Researcher: The target is a YdhG-like domain-containing protein from Pseudomonadota, and the binder is a nanobody of 112 residues, numbered here sequentially along the chain.
Target sequence: MMKPPAASIDDYLSKLPLEQRTALETLRGQIRAVVPQAEETISYGLPTFKLNGNLVHFGAAAKHCAFYPGAVMDHFADRLAGFETAKGTIRFQPAAPLPPDLIHDIVAFRVVQNLEIAAERAARKAR
Starting nanobody: EVQLVESGGGLVQAGGSLRLSCVASGIDIRTELMAWYRQPPGNERDWVATIYKDSIQYADSVKGRFTVSRDNAKNTLYLQMNSLEPEDTATYYCWDLLKPIWGQGTLVTVSS

Predicted complex (target, then binder):
């Protein structure tokens, strides 16, 4: 039986075991501190921050939490060396949250990426 | 070696104006992702405005009243605050999001 996607980040998080919910509420707060102007929504069935497009996603899997920061992995490769990663994904356990400074820097980098894309799109439309 | 120094705060009556300055050293504000935040007494920091190159965004609560600008020769970011309200009372901070550096803040008090 297929489940409908969550209606909101609050709805998504409310359905998680306490440990995952607590860890992801912490991550949510860290992202919000960098981009309080961003829209919080659900995209691709995942908690999503939007600012000039999709900015970052996060969520829970059966055995871990995940942060989906977009096309940043090569830029942050040295700082990610000690973490479990897959393409486009940083995995973490609820008991071992990602460092606050790493989250801050990744989110700020994504803000710049989205602003550069928006500026390029505006320039094309004006031509 | 990055430093941000806010100044220009003070006591002002409601409806008044004030200009805050943020003097930067160790960075070039022309190419940084800069922001103004404020912390009302006893509350969390609120975002005020963000500037990156030619892109400026404002919080809804300050749109039309506050203006961000730069003086590139002085490497200084400004926040011009007009039509001030008591709810604007806060310590104002500038912040370089790309080098997570906060200034010391400057207190603005708006009396009714």
């Amino acid at each position: 039986m297929m489940k409908p996607p969550a209606a909101s980040i609050d709805d998504y998080l409310s359905k998680l075991p306490l440990e995952q919910r607590t860890a992801l509420e912490t991550l949510r707060g860290q992202i919000r501190a960098v981009v309080p102007q961003a829209e919080e929504t659900i995209s691709y069935g995942l908690p999503t921050f939007k600012l000039n497009g999709n900015l970052v996603h996060f969520g829970a899997a059966a055995k871990h939490c995940a942060f989906y920061p977009g096309a940043v992995m090569d830029h942050f490769a040295d700082r990610l060396a000690g973490f479990e990663t897959a393409k486009g994904t940083i995995r973490f356990q609820p008991a071992a949250p990602l460092p606050p400074d790493l989250i801050h820097d990744i989110v700020a980098f994504r803000v710049v990426q989205n602003l550069e894309i928006a500026a390029e799109r505006a320039a094309r439309k004006a031509r | 070696e990055v430093q941000l120094v806010e100044s220009g705060g003070g006591l002002v009556q409601a409806g008044g104006s004030l200009r805050l300055s943020c003097v930067a050293s160790g960075i070039d504000i022309r190419t940084e992702l800069m922001a103004w935040y404020r912390q009302p007494p006893g509350n969390e920091r609120d975002w005020v405005a963000t500037i990156y190159k030619d892109s400026i965004q404002y919080a809804d609560s300050v749109k039309g009243r506050f203006t961000v600008s730069r003086d590139n020769a002085k490497n200084t970011l400004y926040l011009q605050m007009n039509s001030l309200e008591p709810e604007d009372t806060a310590t104002y901070y500038c912040w370089d999001l790309l080098k997570p550096i906060w200034g010391q803040g400057t207190l603005v008090t708006v009396s009714s």
Where does it sit on the target?

Modeller: On a mostly greasy patch. Target helices supply Ala108, Val111, Val112, Leu115 and Ala119, with His104 and Glu116 as polar neighbours; the loop residues Val35, Pro36, Gln37 and Asn52 line the edge. In the starting nanobody, Leu33 (CDR1) packs against Val111 and Val112, and Leu98 (CDR3) against Ala108 and Val112. Tyr52 (CDR2) covers Val112, Leu115 and Glu116 and hydrogen-bonds to Glu116, while Lys53 forms a salt bridge with that same glutamate. Framework residues Tyr37 and Trp47 rest on Pro36. Every structure and every ranking here is computed, not measured.

Researcher: Start with Lys53→Asn/Leu97→Asn, in CDR2 and CDR3. How does that mutant do?

Modeller: It ranks worse, so the starting nanobody remains the working design. Lys53 pairs with target Glu116, and Leu97 lightly touches Val34, His104 and Ala108. The mutant gives no pose reliable enough to show new contacts. Asparagine carries no charge, so losing the salt bridge may contribute, but the two mutations can't be separated.

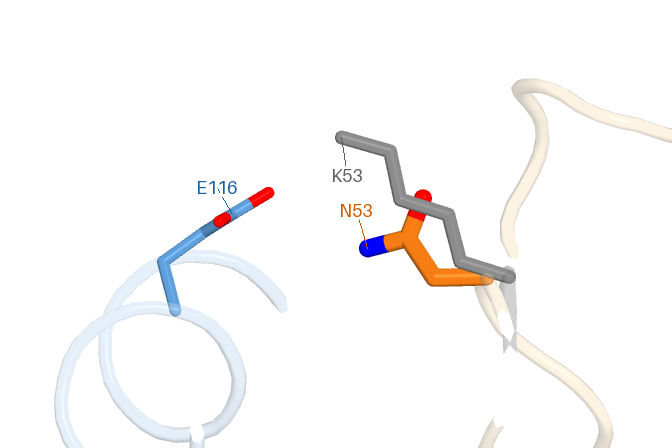
Lys53→Asn, with the mutant laid onto the earlier design's pose: old side chain gray, new one orange, target Glu116 blue. Dashes in these pictures mark polar contacts in a single prediction; the discussion ignores those that don't recur across predictions.

Researcher: What about Tyr52→Trp/Pro100→Met?

Modeller: Predicted affinity decreases, and the working design is unchanged. Tyr52 lies over target Val112, Leu115 and Glu116; the binder's Pro100, in CDR3, packs against His104. No trustworthy pose emerges for the mutant. Tryptophan is bulkier than tyrosine and may not fit the same space, though the methionine could equally be at fault.

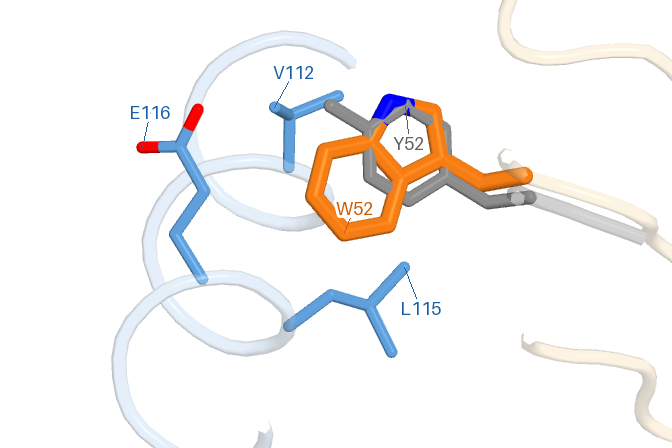
Close-up of Tyr52→Trp with target residues Val112, Leu115 and Glu116.

Researcher: And a gentler change there, Tyr52→Phe/Leu98→Phe?

Modeller: This one is expected to be a weaker binder too, and is not kept. Before the change, Tyr52 hydrogen-bonds to target Glu116 and Leu98 packs on Ala108 and Val112. The new arrangement is not confidently predicted. Phenylalanine lacks the hydroxyl of tyrosine, so it can't keep that hydrogen bond, which is one possible reason.

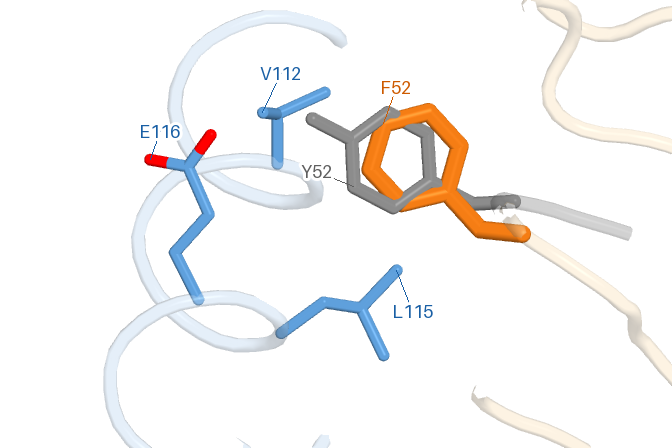
Close-up of Tyr52→Phe with target residues Val112, Leu115 and Glu116.

Researcher: Next, Ile29→Leu in CDR1 with Ser55→Ile in CDR2.

Modeller: The mutant ranks better and becomes the working design. Residue 29 has no steady contact before or after. Position 55 goes from brushing target Leu115 to packing against Glu116 and Ala119, and a greasy side chain probably suits that surface better than serine. Nearby, Gln57 gains packing on Leu115, and Leu97 on Ala108 and Val111. Tyr52 loses its contacts with Glu116, hydrogen bond included, so that bond does not look indispensable.

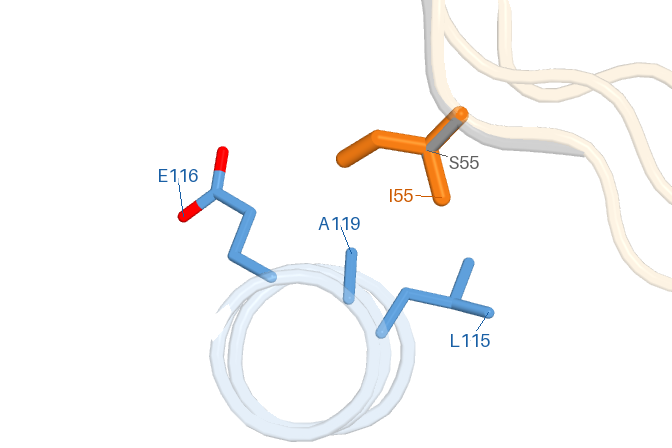
Ser55→Ile, with the old binder laid onto the new pose, beside target residues Leu115, Glu116 and Ala119.

Researcher: From there, Leu33→Met/Pro100→Asp?

Modeller: It ranks far worse, and the working design stays put. Leu33 packs on target Val111 and the binder's Pro100 on His104; neither contact can be traced in the mutant, whose pose is uncertain. Aspartate places a charge where an uncharged ring sat, a plausible cost, but Leu33→Met may share the blame.

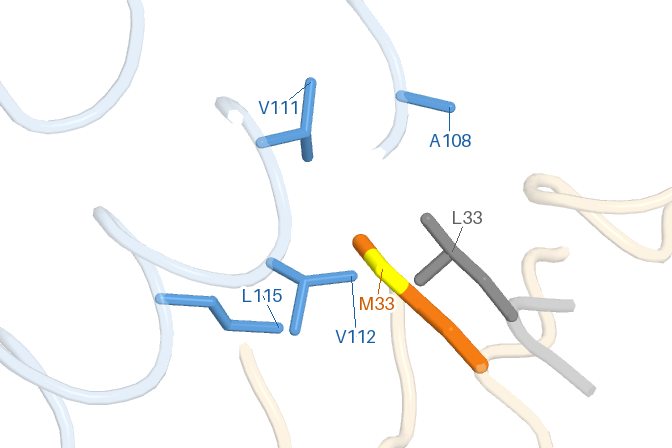
Close-up of Leu33→Met with target residues Ala108, Val111, Val112 and Leu115.

Researcher: Now Gln57→Asn/Lys99→Gln, one in CDR2 and one in CDR3.

Modeller: Predicted affinity decreases sharply, so this is dropped. In the working design Gln57 hydrogen-bonds to target Asn52 and packs against Leu115, while Lys99 only grazes His104. The mutant's binding mode is unclear. Asparagine has the same amide on a shorter side chain, which may not reach both partners.

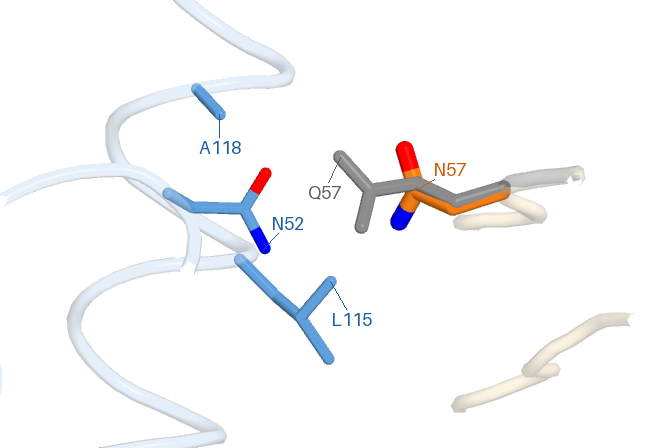
Gln57→Asn, with the mutant laid onto the earlier design's pose, near target residues Asn52, Leu115 and Ala118.

Researcher: Could bigger aromatics in CDR3 help, as in Leu97→Tyr/Pro100→Trp?

Modeller: That mutant is expected to be a far weaker binder, and the working design holds. Leu97 sits among target Val34, Ala108 and Val111, and its backbone hydrogen-bonds to His104. With both mutations, no dependable pose is found. Two much larger side chains may overfill the space, though which one matters more is unknown.

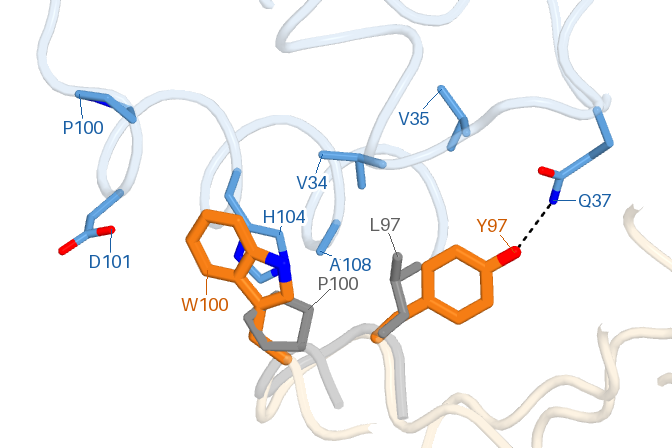
Close-up of Leu97→Tyr/Pro100→Trp with target residues Val34, Gln37, His104 and Ala108.

Researcher: Trp95→Leu, a single mutation at the start of CDR3?

Modeller: Far worse in the ranking, and not carried forward. Trp95 makes only light contact with target Ala33 and Val34, and the mutant's contacts can't be read with confidence. So small a contact doesn't explain so large a drop. Since nothing else changes, though, the loss belongs to this mutation.

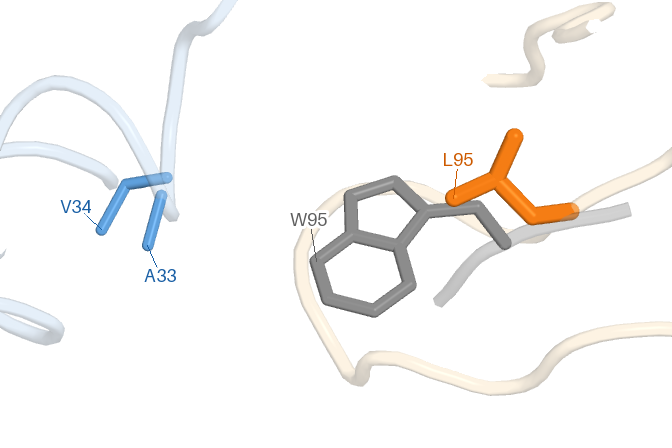
Close-up of Trp95→Leu with target residues Ala33 and Val34.

Researcher: Then Gln57→Glu/Pro100→Gly?

Modeller: Predicted affinity is essentially unchanged, and the working design is kept. Glu57 retains both the hydrogen bond to target Asn52 and the packing on Leu115, likely because it is close to glutamine in size and still polar. Gly100 merely skims His104. Trp95 gains packing on Val34 and Pro36, while Leu97 gives up Val111.

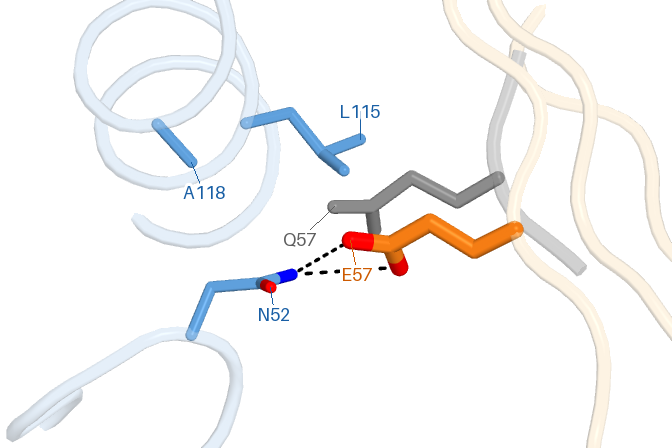
Close-up of Gln57→Glu with target residues Asn52, Leu115 and Ala118.

Researcher: What if the isoleucine in CDR2 is cut back, Ile55→Ala?

Modeller: The mutant ranks far worse, leaving the working design as it is. Ile55 packs on target Glu116 and Ala119, and no confident pose replaces that. Alanine offers much less greasy surface, the likely reason. As a single mutation, it shows that the predictions depend on the larger side chain here.

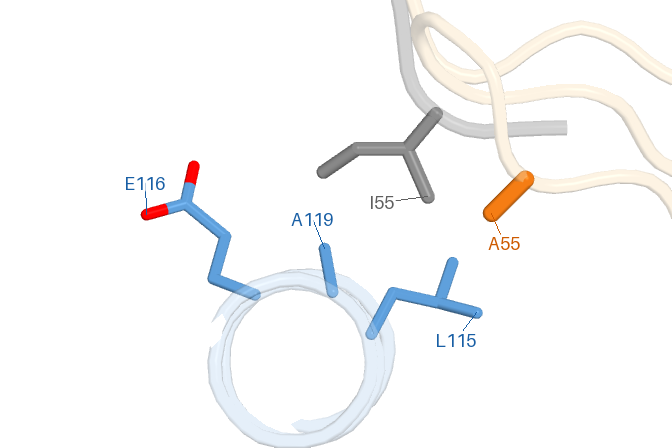
Close-up of Ile55→Ala with target residues Leu115, Glu116 and Ala119.

Researcher: Tyr52→Phe/Leu97→Tyr?

Modeller: A far weaker binder is expected, so the mutant is set aside. Tyr52 now packs on target Val112 alone, while Leu97 touches Val34, Ala108 and Val111. The model can't place the mutant reliably. Tyrosine is larger and more polar than leucine, a possible mismatch with that greasy pocket, but Tyr52→Phe may also contribute.

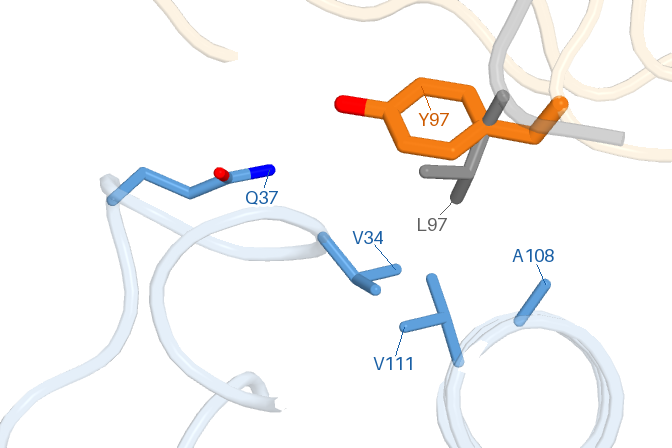
Close-up of Leu97→Tyr with target residues Val34, Gln37, Ala108 and Val111.

Researcher: Asp54→Ser, alone in CDR2?

Modeller: Predicted affinity increases, and this becomes the working design. Neither aspartate nor serine has a steady contact with the target. The mutation removes a negative charge, but the contacts don't reveal why that should help.

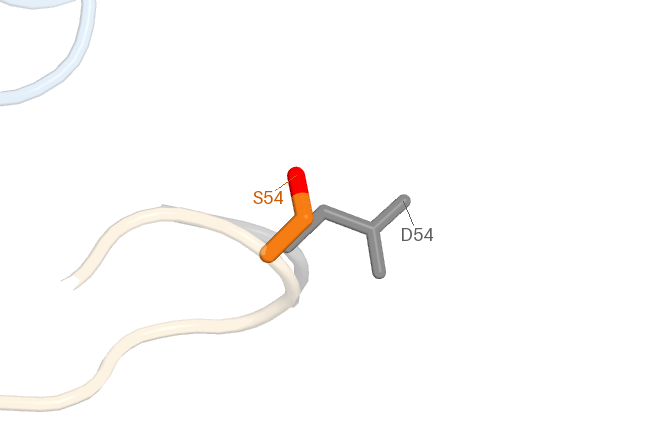
Close-up of Asp54→Ser, with no target residue close enough to be drawn.

Researcher: And Leu98→Ile in CDR3, by itself?

Modeller: It ranks about level, so the working design is retained. Leu98 lightly touches target His104 and Ala108; Ile98 has a backbone hydrogen bond to His104 instead. The two side chains are similar in size and greasiness, which fits the small effect.

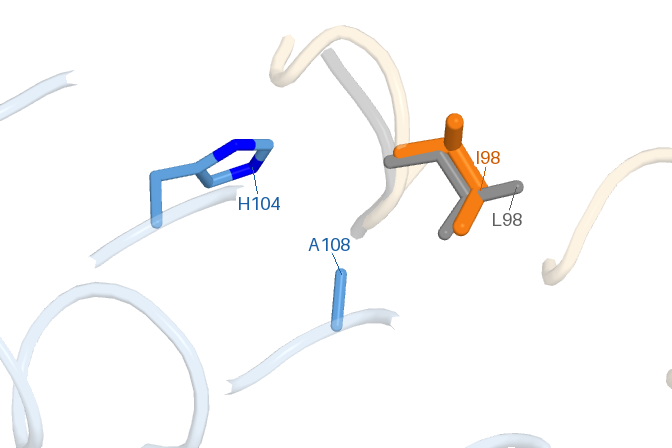
Close-up of Leu98→Ile with target residues His104 and Ala108.

Researcher: Leu98→Asn/Pro100→Ile, then?

Modeller: Much worse, and rejected. Ile100 still packs on target His104, and Asn98 only grazes Asp105 and Ala108. The visible damage is next door: Leu97 loses its packing on Val34, Ala108 and Val111. A polar asparagine may suit this greasy area poorly, although the pair isn't separated.

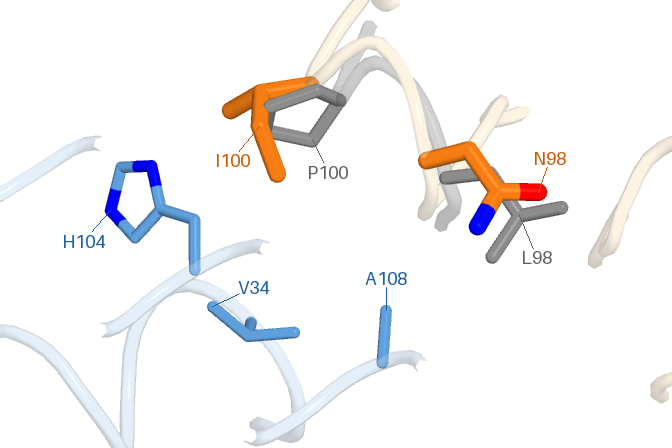
Close-up of Leu98→Asn/Pro100→Ile with target residues Val34, His104 and Ala108.

Researcher: How about a charge in CDR2, with Tyr52→Arg/Pro100→Ala?

Modeller: Predicted affinity decreases strongly; the working design stands. Tyr52 packs on target Val112 and the binder's Pro100 on His104, and neither contact can be confirmed afterwards. Arginine swaps an aromatic ring for a charged chain, probably a poor match for valine, with Pro100→Ala a possible accomplice.

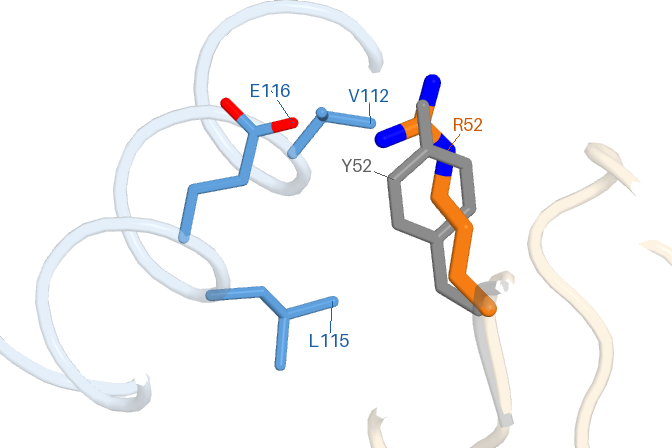
Tyr52→Arg, with the mutant laid onto the earlier design's pose, near target residues Val112, Leu115 and Glu116.

Researcher: Thr31→Lys in CDR1 with Leu98→Phe in CDR3?

Modeller: This mutant ranks far better and is the new working design. Residue 31 has no steady contact either way. Phe98 packs on target Ala108 and Val112, where Leu98 made only light contact with His104 and Ala108. The larger aromatic surface probably helps, but the lysine's share is unknown.

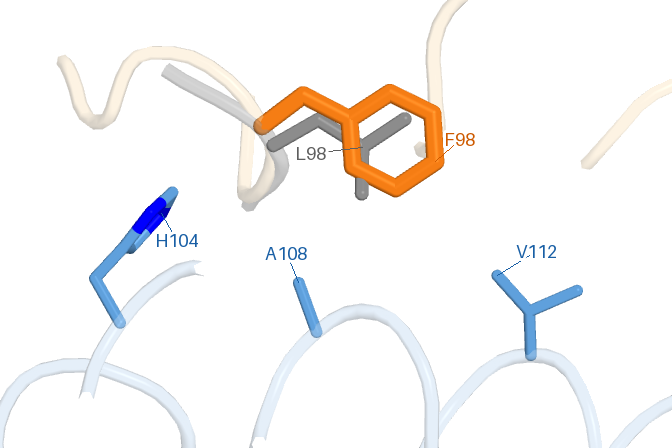
Close-up of Leu98→Phe with target residues His104, Ala108 and Val112.

Researcher: On that background, Tyr52→Leu/Pro100→Gly?

Modeller: It is expected to be a far weaker binder and isn't adopted. The nanobody takes up a different pose: Leu52 packs on target Phe109 and Val112 rather than Val112 and Leu115, and Gly100 leaves His104 to skim Arg79. Leucine is greasy but has no aromatic ring, which may matter; the pairing prevents a firm verdict.

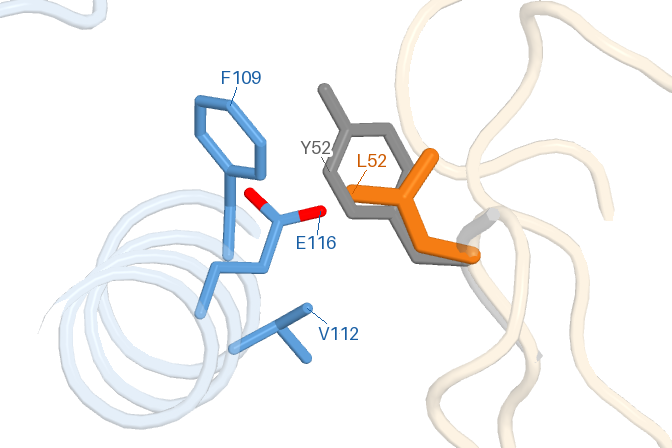
Tyr52→Leu, with the old binder laid onto the new pose, beside target residues Phe109, Val112 and Glu116.

Researcher: And Thr50→Ser/Pro100→Tyr?

Modeller: The mutant ranks worse, and the working design remains. Ser50 grazes target Gln37 just as Thr50 does. Tyr100 keeps His104 and adds Ala33, so the contacts don't explain the drop.

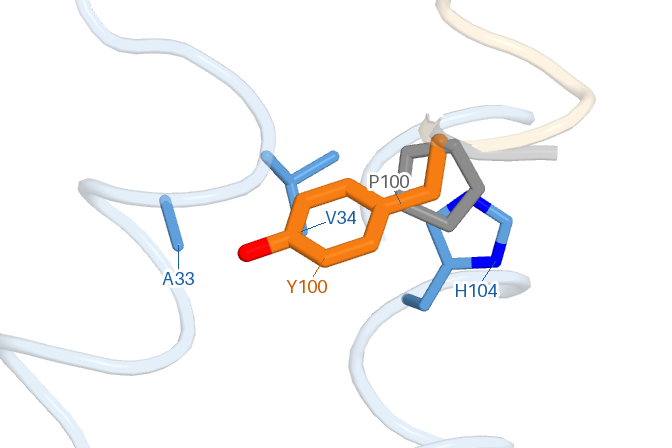
Close-up of Pro100→Tyr with target residues Ala33, Val34 and His104.

Researcher: Which design comes out on top?

Modeller: The one carrying Ile29→Leu, Thr31→Lys, Asp54→Ser, Ser55→Ile and Leu98→Phe. It ranks far better than the starting nanobody, with a confidently predicted interface.
Final design: EVQLVESGGGLVQAGGSLRLSCVASGIDLRKELMAWYRQPPGNERDWVATIYKSIIQYADSVKGRFTVSRDNAKNTLYLQMNSLEPEDTATYYCWDLFKPIWGQGTLVTVSS

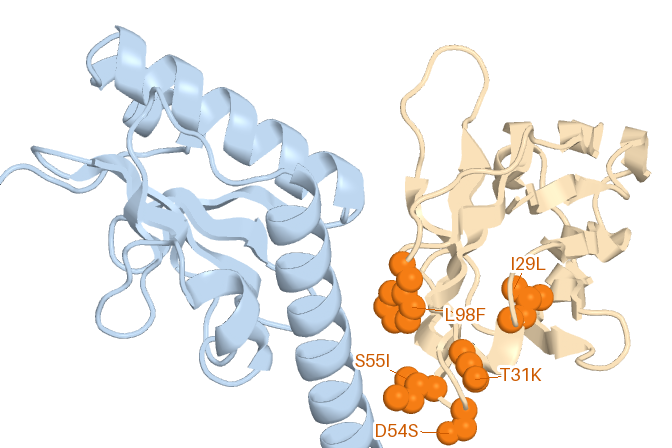
The whole final complex, target pale blue and binder pale orange, with side chains that differ from the start as orange spheres.

Researcher: So what does this target want from a binder?

Modeller: The predictions favor greasy side chains over the helices. At 55, isoleucine packs on target Leu115, Glu116 and Ala119, and trimming it to alanine costs a lot. At 98, phenylalanine looks best on Ala108 and Val112, though its gain came with Thr31→Lys, and it ranked worse earlier beside Tyr52→Phe. Leucine at 97 fills the space by Val34, Ala108 and Val111; asparagine and tyrosine there appeared only in losing pairs.

Keep Tyr52 on Val112 and Leu115: tryptophan, phenylalanine, arginine and leucine all lost, though always with a partner mutation. Keep Trp95, whose replacement by leucine alone ranks far worse. At 57, a side chain long enough to hydrogen-bond to Asn52 and pack on Leu115 seems right; glutamate is tolerated, while asparagine fell in a pair. The binder's Pro100, against His104, is the safe choice, since no replacement improved the ranking, though glycine once held level. Avoid aspartate at 54, where serine ranks better for reasons the contacts don't show. Whether any of this holds in a real binding experiment is unknown.